Nanobody mutations at an interface with chemotaxis protein CheW

Target, CheW from Betaproteobacteria (possibly a single domain of the protein): MTSNRAVNEEHESRAERANRNEHGKPQKARHCVTFELVDEVFAIEIHHIREIIEYEGVTTVPLMPAFLRGIINLRGSVVPVIDLSVRFGRPPTAIKPTTCIAILSLGNGQGTDYTDIGVMLDSVREVVEIPESDIDPAPSLGSRMRDDFINGITTVSGRFAIILDVTQVLLIEELGELAEIQLSGMSSMSAG

Starting nanobody (VHH): QVQLQESGGGLVQPGGSLRLSCSASGSLSSLDIVGWYRQALGKQRELVANIIGDVSINYIDSVKGRFTISRDNAKNMVYLQMNSLKPEDTAVYFCNARPLVLRRNPDDYDYWGQGTQVTVSS

Predicted complex (target, then binder):
């Protein structure tokens, strides 16, 4: 009845035209945001990202690991902000007009148990679709970067890009102090 | 700054179709996320469909297969083709656009249209 209304085809490959086309059925692909740390390009899958906001400062927290740049109040919730450069053993992120914080919502796969963690980025580049066929396994990076931080490697707009496994990079059990800060901040805000 | 204006709403019988349009004054190409939301009487506004970065197209389950979102950056337009309409699709439909990176107070950069009424009844 309406199945041949090809409105979809005008602008996207109807791809799936209503169903339609099943060859070349959707190849598995990842939808990512790419960003820079210094001169390297990284990618994080969009489904981990709750939002990306401009960097407008953080509240520093004394006696915390160097990779914790500070905390922010995001609509009443305390969110720790991680300096990814420091997490990877590099100098602290320099603040620029392009500096932003990606708010990641990381779950344990059990329904609604999510933890929000911010990560500092030097700049956001673009939103891309990366076909799985374009993703190569991570090479051994030698001695310093954990292989489990990397989901794969690809080329985006002519640049080599590292797809991060943010669940491993920001593994809550290894960052337990951050979880305590988040809970304490929520309690403090409630107590007033 | 961008102003959004919806059109194409109206009264339609169940099983019918409507095409909503959203025209933007100003550059839509700098707004990475465009979408349609709806608000039925007495309910909260809910996402219907969006396009993120021209690569990710998402729909809520209740409209998959019936609704199609698209954008035309050259014409500064976002569209929602609605087929096989049901009474539960009755709502005010709003066009929304925003950049990928928000200020910490996103209300300053989240653009909304005024809404267009869609009514599906026999």
């Amino acid at each position: 009845m309406t199945s041949n209304r090809a409105v979809n085809e005008e602008h996207e490959s109807r791809a799936e035209r209503a169903n339609r086309n099943e060859h070349g059925k959707p190849q598995k692909a990842r939808h990512c945001v790419t960003f820079e740390l210094v001169d390297e390009v990284f990618a994080i899958e969009i489904h981990h990202i709750r939002e990306i906001i401009e960097y407008e400062g953080v509240t520093t927290v004394p006696l915390m690991p160097a990779f914790l740049r500070g905390i922010i109040n995001l609509r009443g919730s305390v969110v720790p902000v991680i300096d990814l450069s420091v997490r990877f053993g590099r100098p602290p992120t320099a603040i620029k007009p392009t500096t932003c914080i990606a708010i990641l919502s990381l779950g344990n796969g059990q329904g609604t148990d999510y933890t929000d963690i911010g990560v500092m980025l030097d700049s956001v580049r673009e939103v891309v679709e990366i076909p799985e066929s374009d993703i190569d396994p991570a090479p051994s990076l030698g001695s310093r970067m954990r292989d489990d931080f990397i989901n794969g490697i690809t080329t985006v707009s002519g640049r080599f890009a590292i797809i991060l496994d943010v669940t491993q990079v920001l593994l809550i059990e290894e960052l337990g102090e951050l979880a305590e800060i988040q809970l304490s901040g929520m309690s403090s805000m409630s107590a007033g | 700054q961008v102003q959004l204006q919806e059109s194409g709403g109206g009264l339609v019988q169940p099983g019918g179709s409507l095409r909503l349009s959203c025209s933007a004054s100003g550059s839509l190409s700098s707004l990475d996320i465009v979408g349609w939301y709806r608000q039925a009487l007495g309910k909260q506004r809910e996402l219907v469909a969006n396009i993120i970065g021209d690569v990710s197209i998402n729909y809520i389950d209740s409209v998959k297969g019936r609704f199609t979102i698209s954008r035309d950056n050259a014409k500064n337009m976002v569209y929602l083709q609605m087929n096989s309409l049901k009474p539960e699709d009755t709502a005010v439909y709003f066009c929304n656009a925003r950049p990928l990176v928000l200020r910490r107070n996103p209300d300053d950069y989240d653009y909304w249209g005024q809404g267009t009424q869609v009514t599906v009844s026999s």

The site consists mostly of β-strands. Target Val33, Ile52, Val124 and Val127 offer a hydrophobic surface, and the strand from target Ile52 to Glu54 exposes backbone groups for hydrogen bonding. The starting binder covers this region with CDR3 residues Leu100 to Arg104, while its CDR2 meets target His31, Ile46 and Glu129. Numbering runs sequentially along each chain and follows no antibody scheme.

Nothing here has been tested at the bench: all structures and all changes in binding are computed. Each candidate is made from, and compared with, the best design so far, called the parent sequence.

1. The CDR3 mutation p.Val101Ile is strongly disfavored by the calculation. Binder Val101 sits among target Ile52, Ile53, Glu54, Cys100 and Val124, whereas the isoleucine variant cannot be placed reliably. Isoleucine keeps the branching and hydrophobicity of valine and adds only one carbon, so the size of the loss suggests a space with little room to spare.

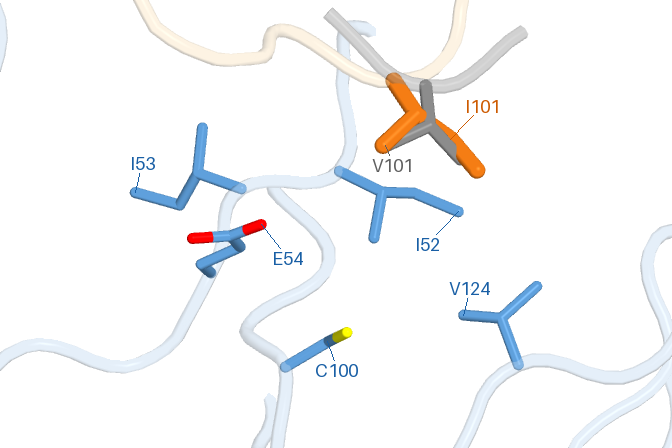
Binder p.Val101Ile, with the old side chain in gray, the new one in orange, and target Ile52, Ile53, Glu54, Cys100 and Val124 in blue. The close-ups each come from a single predicted structure, whose polar contacts are dashed; a bond that most other predictions lack is treated as absent in the text.

2. With p.Arg104Asn, also in CDR3, the modelled interaction gets weaker. The arginine lies against target Ile53 and Glu56 and hydrogen-bonds to the backbone of target Gly57. No dependable binding geometry emerges for asparagine, which can also donate hydrogen bonds but is probably too short to provide the same packing and reach.

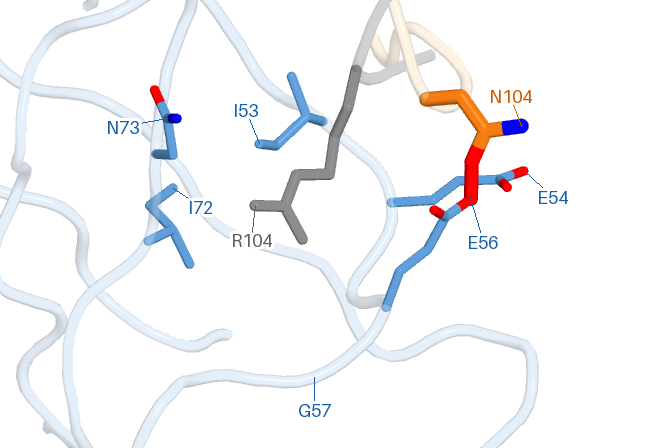
Binder p.Arg104Asn with target Ile53, Glu54, Glu56, Gly57, Ile72 and Asn73.

3. The CDR2 candidate p.Ser56Thr scores about level with the parent sequence. Serine rests against target His31; threonine keeps that contact and adds a hydrogen bond to the same histidine as the binder shifts. The extra bond brings no net predicted gain, perhaps because polar groups give up bonds to water in order to pair. The mutation is not kept.

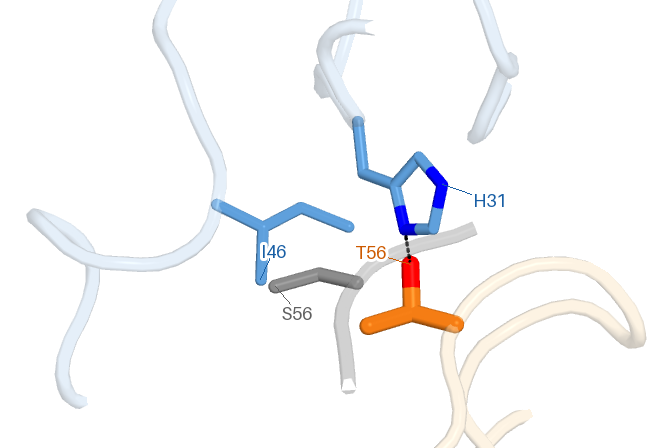
Binder p.Ser56Thr beside target His31 and Ile46.

4. In CDR2, p.Gly53Val is predicted to destabilize the complex severely. Binder Gly53 only grazes target Val127, and with valine the placement of the binder is uncertain. A nearby hydrophobic residue might seem to invite a side chain, but glycine may be needed for a close approach or for a backbone conformation that other residues adopt poorly.

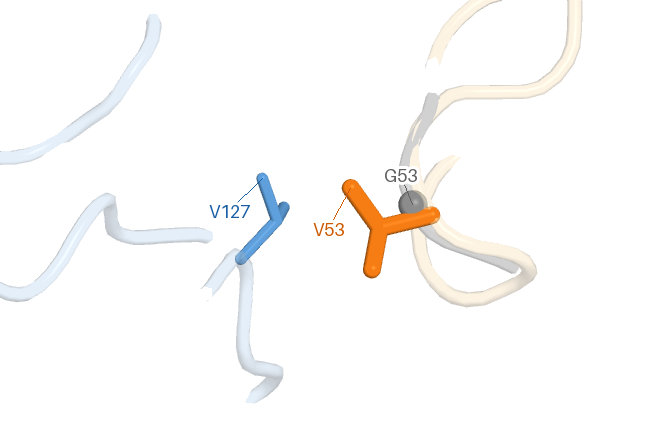
Binder p.Gly53Val overlaid on the parent pose, with target Val127.

5. At the same position, p.Gly53Leu scores far below the parent sequence. The faint glycine contact with target Val127 gives way to a complex with no well-defined arrangement. Leucine branches farther from the backbone than valine, so the shared loss points to bulk or reduced backbone freedom more than to one particular shape.

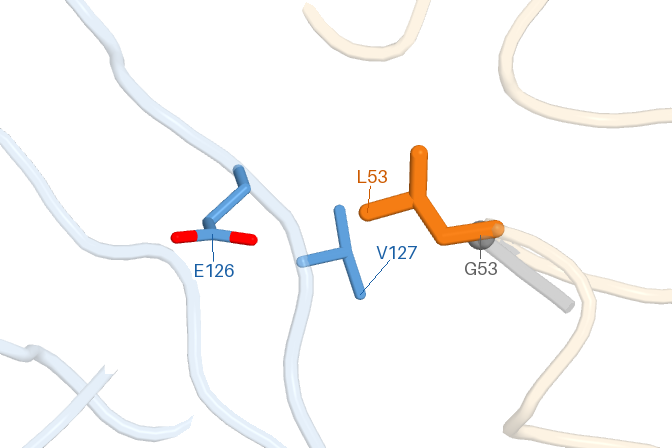
Binder p.Gly53Leu overlaid on the parent pose, with target Glu126 and Val127.

6. The CDR2 mutation p.Val55Ala is computed to be highly unfavorable. Binder Val55 packs against target Glu129, and the alanine variant yields no trustworthy contacts to compare. Trimming the side chain to a methyl group plausibly removes surface that helps seat CDR2 on this target strand.

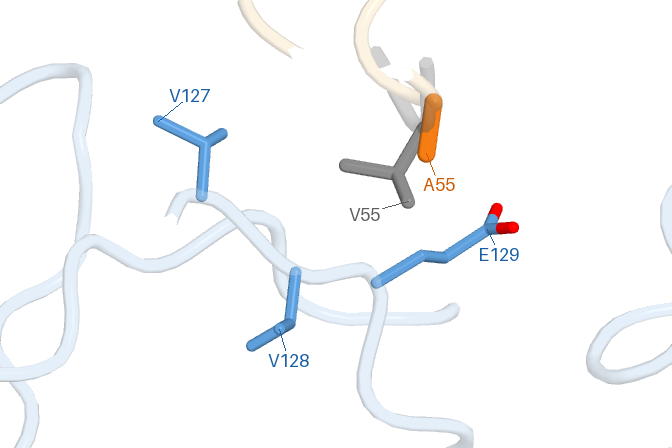
Binder p.Val55Ala next to target Val127, Val128 and Glu129.

7. Back in CDR3, p.Leu100Ile is disfavored by the calculation. The leucine contacts the hydrophobic cluster of target Val33, Ile52, Val124 and Val127, while the fit of isoleucine is unresolved. Because the two residues are isomers, shape is the likely issue: a branch next to the backbone may suit this surface less well than one farther out.

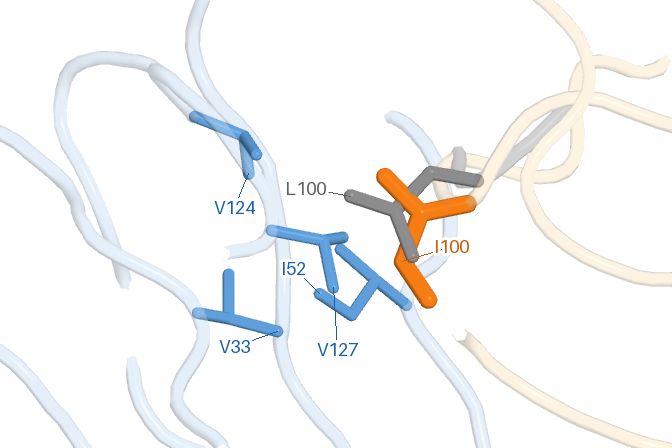
Binder p.Leu100Ile among target Val33, Ile52, Val124 and Val127.

8. The candidate carrying p.Arg103Ala in CDR3 scores below the parent sequence. Binder Arg103 forms a salt bridge with target Glu54, which a small, uncharged alanine cannot make. Losing positive charge near this acidic stretch is a reasonable explanation, although the variant's bound structure is too uncertain to confirm it.

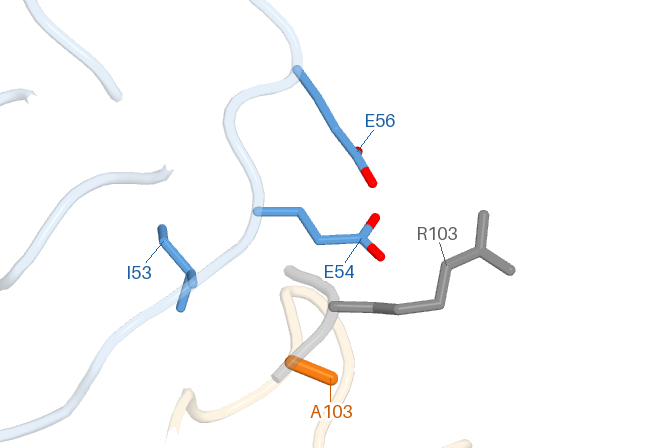
Binder p.Arg103Ala superimposed on the parent pose, with target Ile53, Glu54 and Glu56.

9. With p.Leu100Val, the modelled interaction gets much weaker. The packing of leucine against target Val33, Ile52, Val124 and Val127 has no reliable counterpart in the variant. Valine branches next to the backbone, as isoleucine does, and is also shorter, so its larger penalty fits a need for both shape and reach.

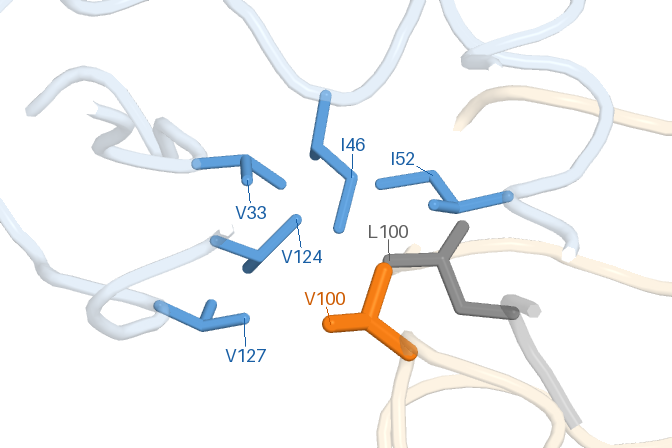
Binder p.Leu100Val with target Val33, Ile46, Ile52, Val124 and Val127.

10. The calculation heavily disfavors p.Arg103Tyr. Tyrosine lacks the charge behind the salt bridge to target Glu54, and the candidate settles into no convincing orientation. A large side chain with a polar tip is apparently no substitute for a flexible, positively charged one here.

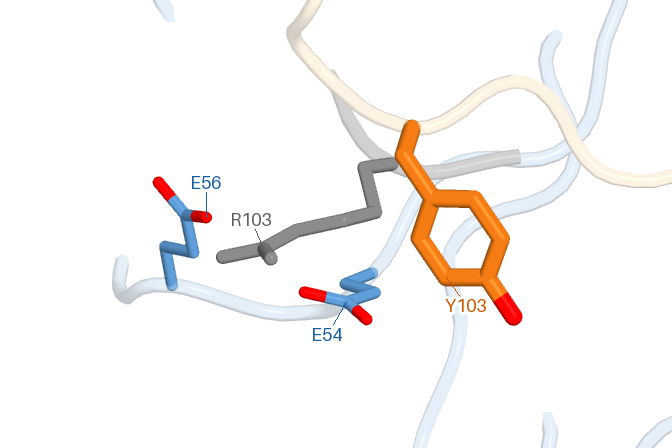
Binder p.Arg103Tyr near target Glu54 and Glu56.

11. The mutation p.Arg103Asn is predicted to destabilize the complex greatly. A neutral amide cannot reproduce the ion pair with target Glu54, and its own contacts remain undetermined. Alanine, tyrosine and asparagine all remove the charge and all lose ground, but the contacts do not explain why alanine costs the least.

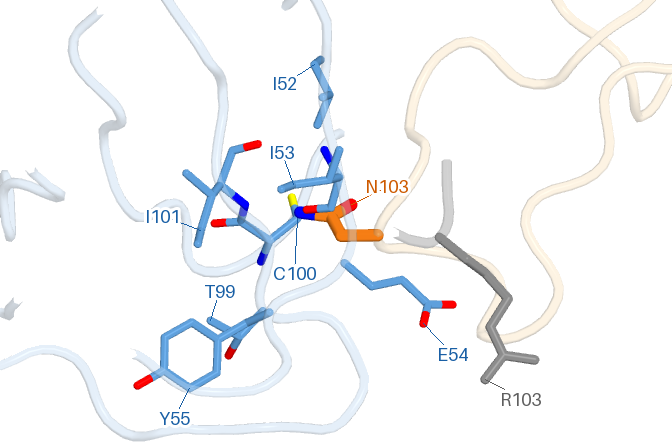
Binder p.Arg103Asn superimposed on the parent pose, with target Ile52 to Tyr55 and Thr99 to Ile101.

12. In CDR2, p.Val55Gln scores far below the parent sequence. Valine lies against target Glu129; glutamine could in principle hydrogen-bond to that acid, but no credible docking arrangement appears. With target Val127 and Val128 close by, a compact nonpolar group probably suits this spot better than a long polar one.

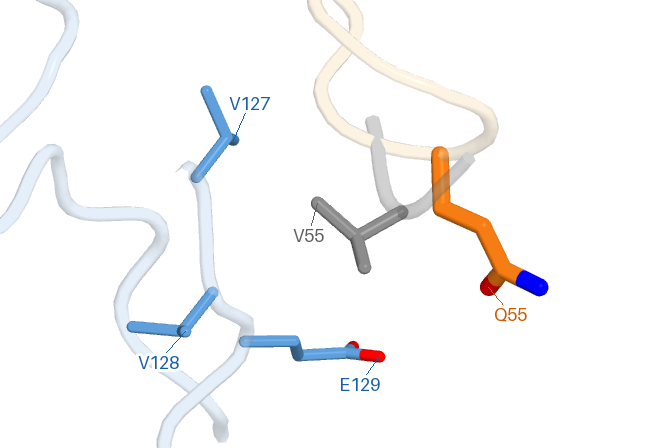
Binder p.Val55Gln alongside target Val127, Val128 and Glu129.

13. The modelled interaction weakens sharply with p.Val55Leu. Leucine preserves the nonpolar character of the residue facing target Glu129, yet the position of the binder again becomes unclear. Smaller, more polar and larger replacements have all fared badly, which suggests that the particular size and branching of valine matter.

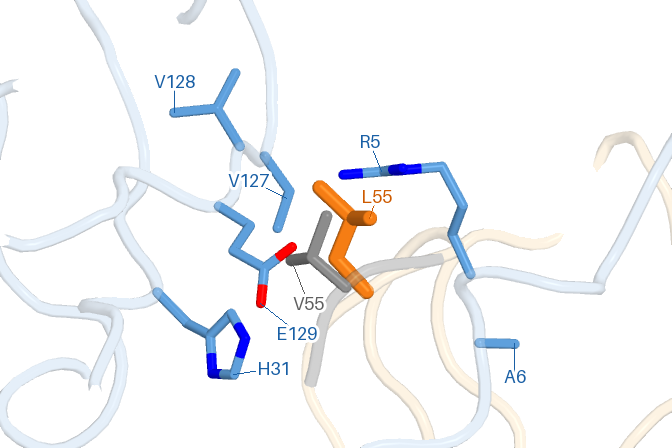
Binder p.Val55Leu with target Arg5, Ala6, His31 and Val127 to Glu129.

14. The CDR3 mutation p.Val101Leu is computed to be very unfavorable. Valine nestles against target Ile52, Ile53, Glu54, Cys100 and Val124, and no secure fit is found for leucine. As with isoleucine, an extra carbon seems to be too much, wherever the branch lies. The parent sequence is still the starting nanobody.

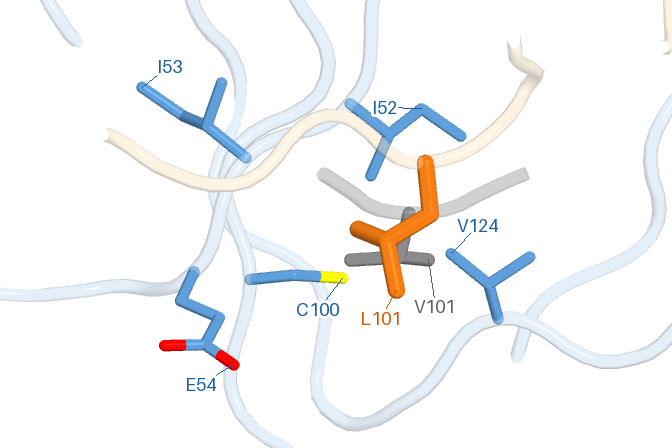
Binder p.Val101Leu among target Ile52, Ile53, Glu54, Cys100 and Val124.

15. The CDR3 mutation p.Leu102Arg is predicted to stabilize the complex. Leucine and arginine make the same backbone-to-backbone hydrogen bonds with target Ile52 and Glu54, though the binder shifts on the target. These unchanged bonds do not explain the gain. A positive side chain may complement an acidic neighborhood that includes target Glu51, but no salt bridge from Arg102 is seen. This candidate becomes the parent sequence.

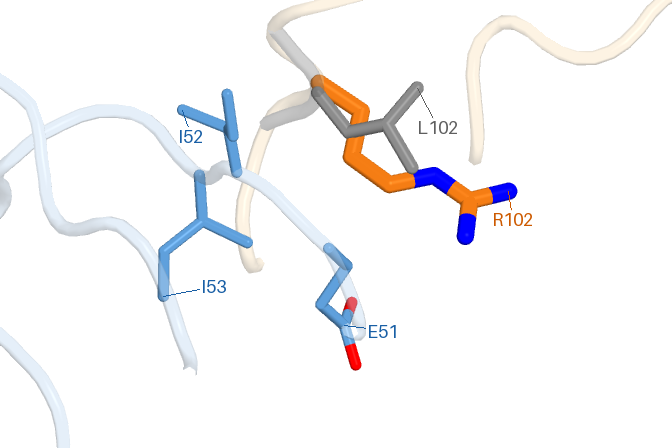
Binder p.Leu102Arg beside target Glu51, Ile52 and Ile53.

16. Adding p.Ser56Pro in CDR2 is favored by the calculation. Serine packs against target His31, whereas proline only brushes it, and the binder repositions. Binder Leu31 in CDR1 gains contacts with target Val124 and Glu126. Meanwhile binder Ile52 leaves target Ile46, binder Leu100 leaves target Val127, and binder Arg103 loses its salt bridge to target Glu54, so that bridge is not indispensable in this setting. Proline restricts the backbone and may hold CDR2 in a shape that improves the overall fit, something threonine would not do. The mutation joins Arg102 in the parent sequence.

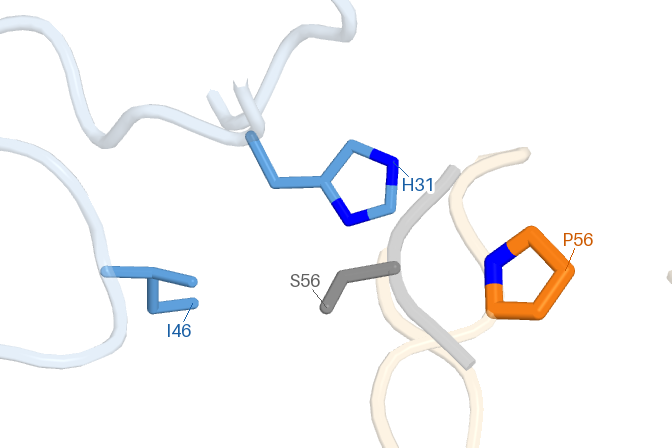
Binder p.Ser56Pro beside target His31 and Ile46.

17. The CDR1 candidate p.Asp32Thr scores far below the parent sequence. The aspartate has no persistent target contact, and threonine makes only a glancing one with target Val127. As the binder moves, its Ile57 meets target His31 and its Leu100 picks up target Val124 and Val127. However, binder Leu31 loses target Val124 and Glu126, and binder Val55 loses target Val127. Asp32 may therefore support the loop arrangement indirectly, and it is retained.

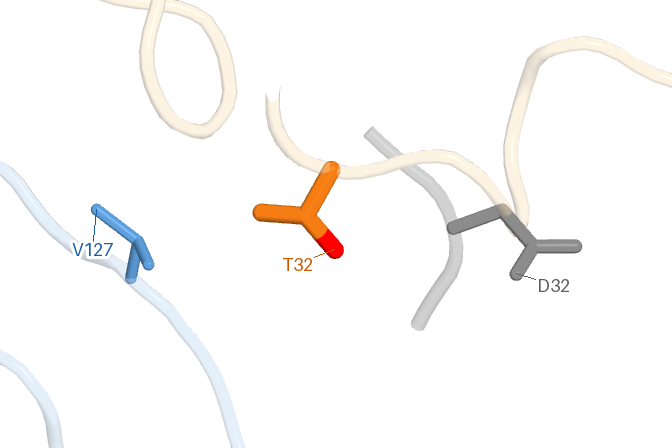
Binder p.Asp32Thr with target Val127.

18. In CDR2, p.Ile52Gln is computed to be strongly unfavorable. Binder Ile52 now rests on target Val127. Glutamine keeps that contact and adds a hydrogen bond to the same residue's backbone, while binder Leu31 loses its contact with target Val124. The new bond probably cannot repay the lost packing and the cost of placing an amide against a nonpolar surface. The parent sequence stays unchanged.

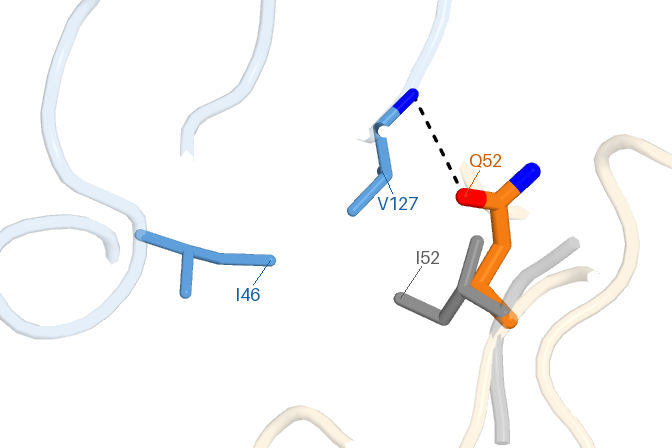
Binder p.Ile52Gln with target Ile46 and Val127.

The best design overall carries p.Ser56Pro and p.Leu102Arg. It scores far above the starting nanobody, and its interface is predicted with moderate confidence.

Final sequence: QVQLQESGGGLVQPGGSLRLSCSASGSLSSLDIVGWYRQALGKQRELVANIIGDVPINYIDSVKGRFTISRDNAKNMVYLQMNSLKPEDTAVYFCNARPLVRRRNPDDYDYWGQGTQVTVSS

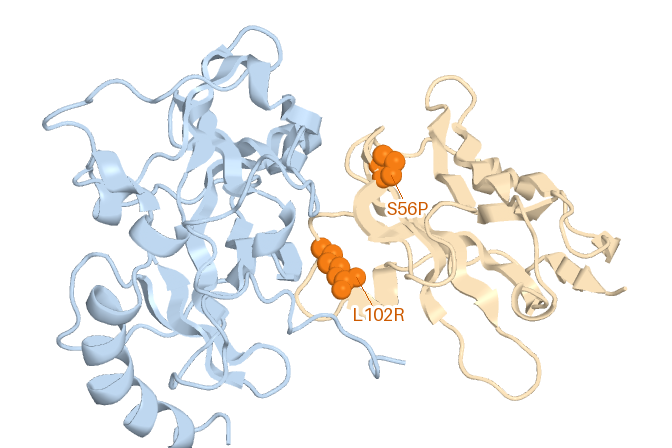
The whole final complex, with CheW in pale blue, the nanobody in pale orange, and the side chains introduced by p.Ser56Pro and p.Leu102Arg as orange spheres.

Against this face of CheW, the predictions favor a CDR3 that pairs its backbone with target Ile52 and Glu54 through binder position 102, where arginine is preferred to leucine. Next to it they favor closely fitted aliphatic side chains: binder Leu100 on target Ile52, and binder Val101 against target Ile52, Glu54 and Val124. Long, positive side chains suit the following positions. Binder Arg104 lies along target Ile53, Glu56 and Ile72 and bonds to the backbone of target Gly57. Arginine also outscores each replacement tried at binder position 103, although those comparisons precede the loss of its salt bridge.

Outside CDR3, the favored contacts come mainly from nonpolar side chains. Binder Leu31 covers target Val124 to Glu126, binder Ile52 rests on target Val127, binder Val55 meets target His31, Val127 and Val128, and binder Ile57 touches target Ile46. Binder Asp32, Gly53 and Pro56 are preferred despite little direct contact, possibly because they shape the loops.

In the binder, the calculations argue against adding bulk at 53 or 101, resizing Val55, branching next to the backbone at 100, removing the charge at 32, 103 or 104, and putting a polar amide at 52. An added hydrogen bond is not enough to improve predicted binding in either candidate that gains one, and even conservative swaps among aliphatic residues can carry a large computed cost.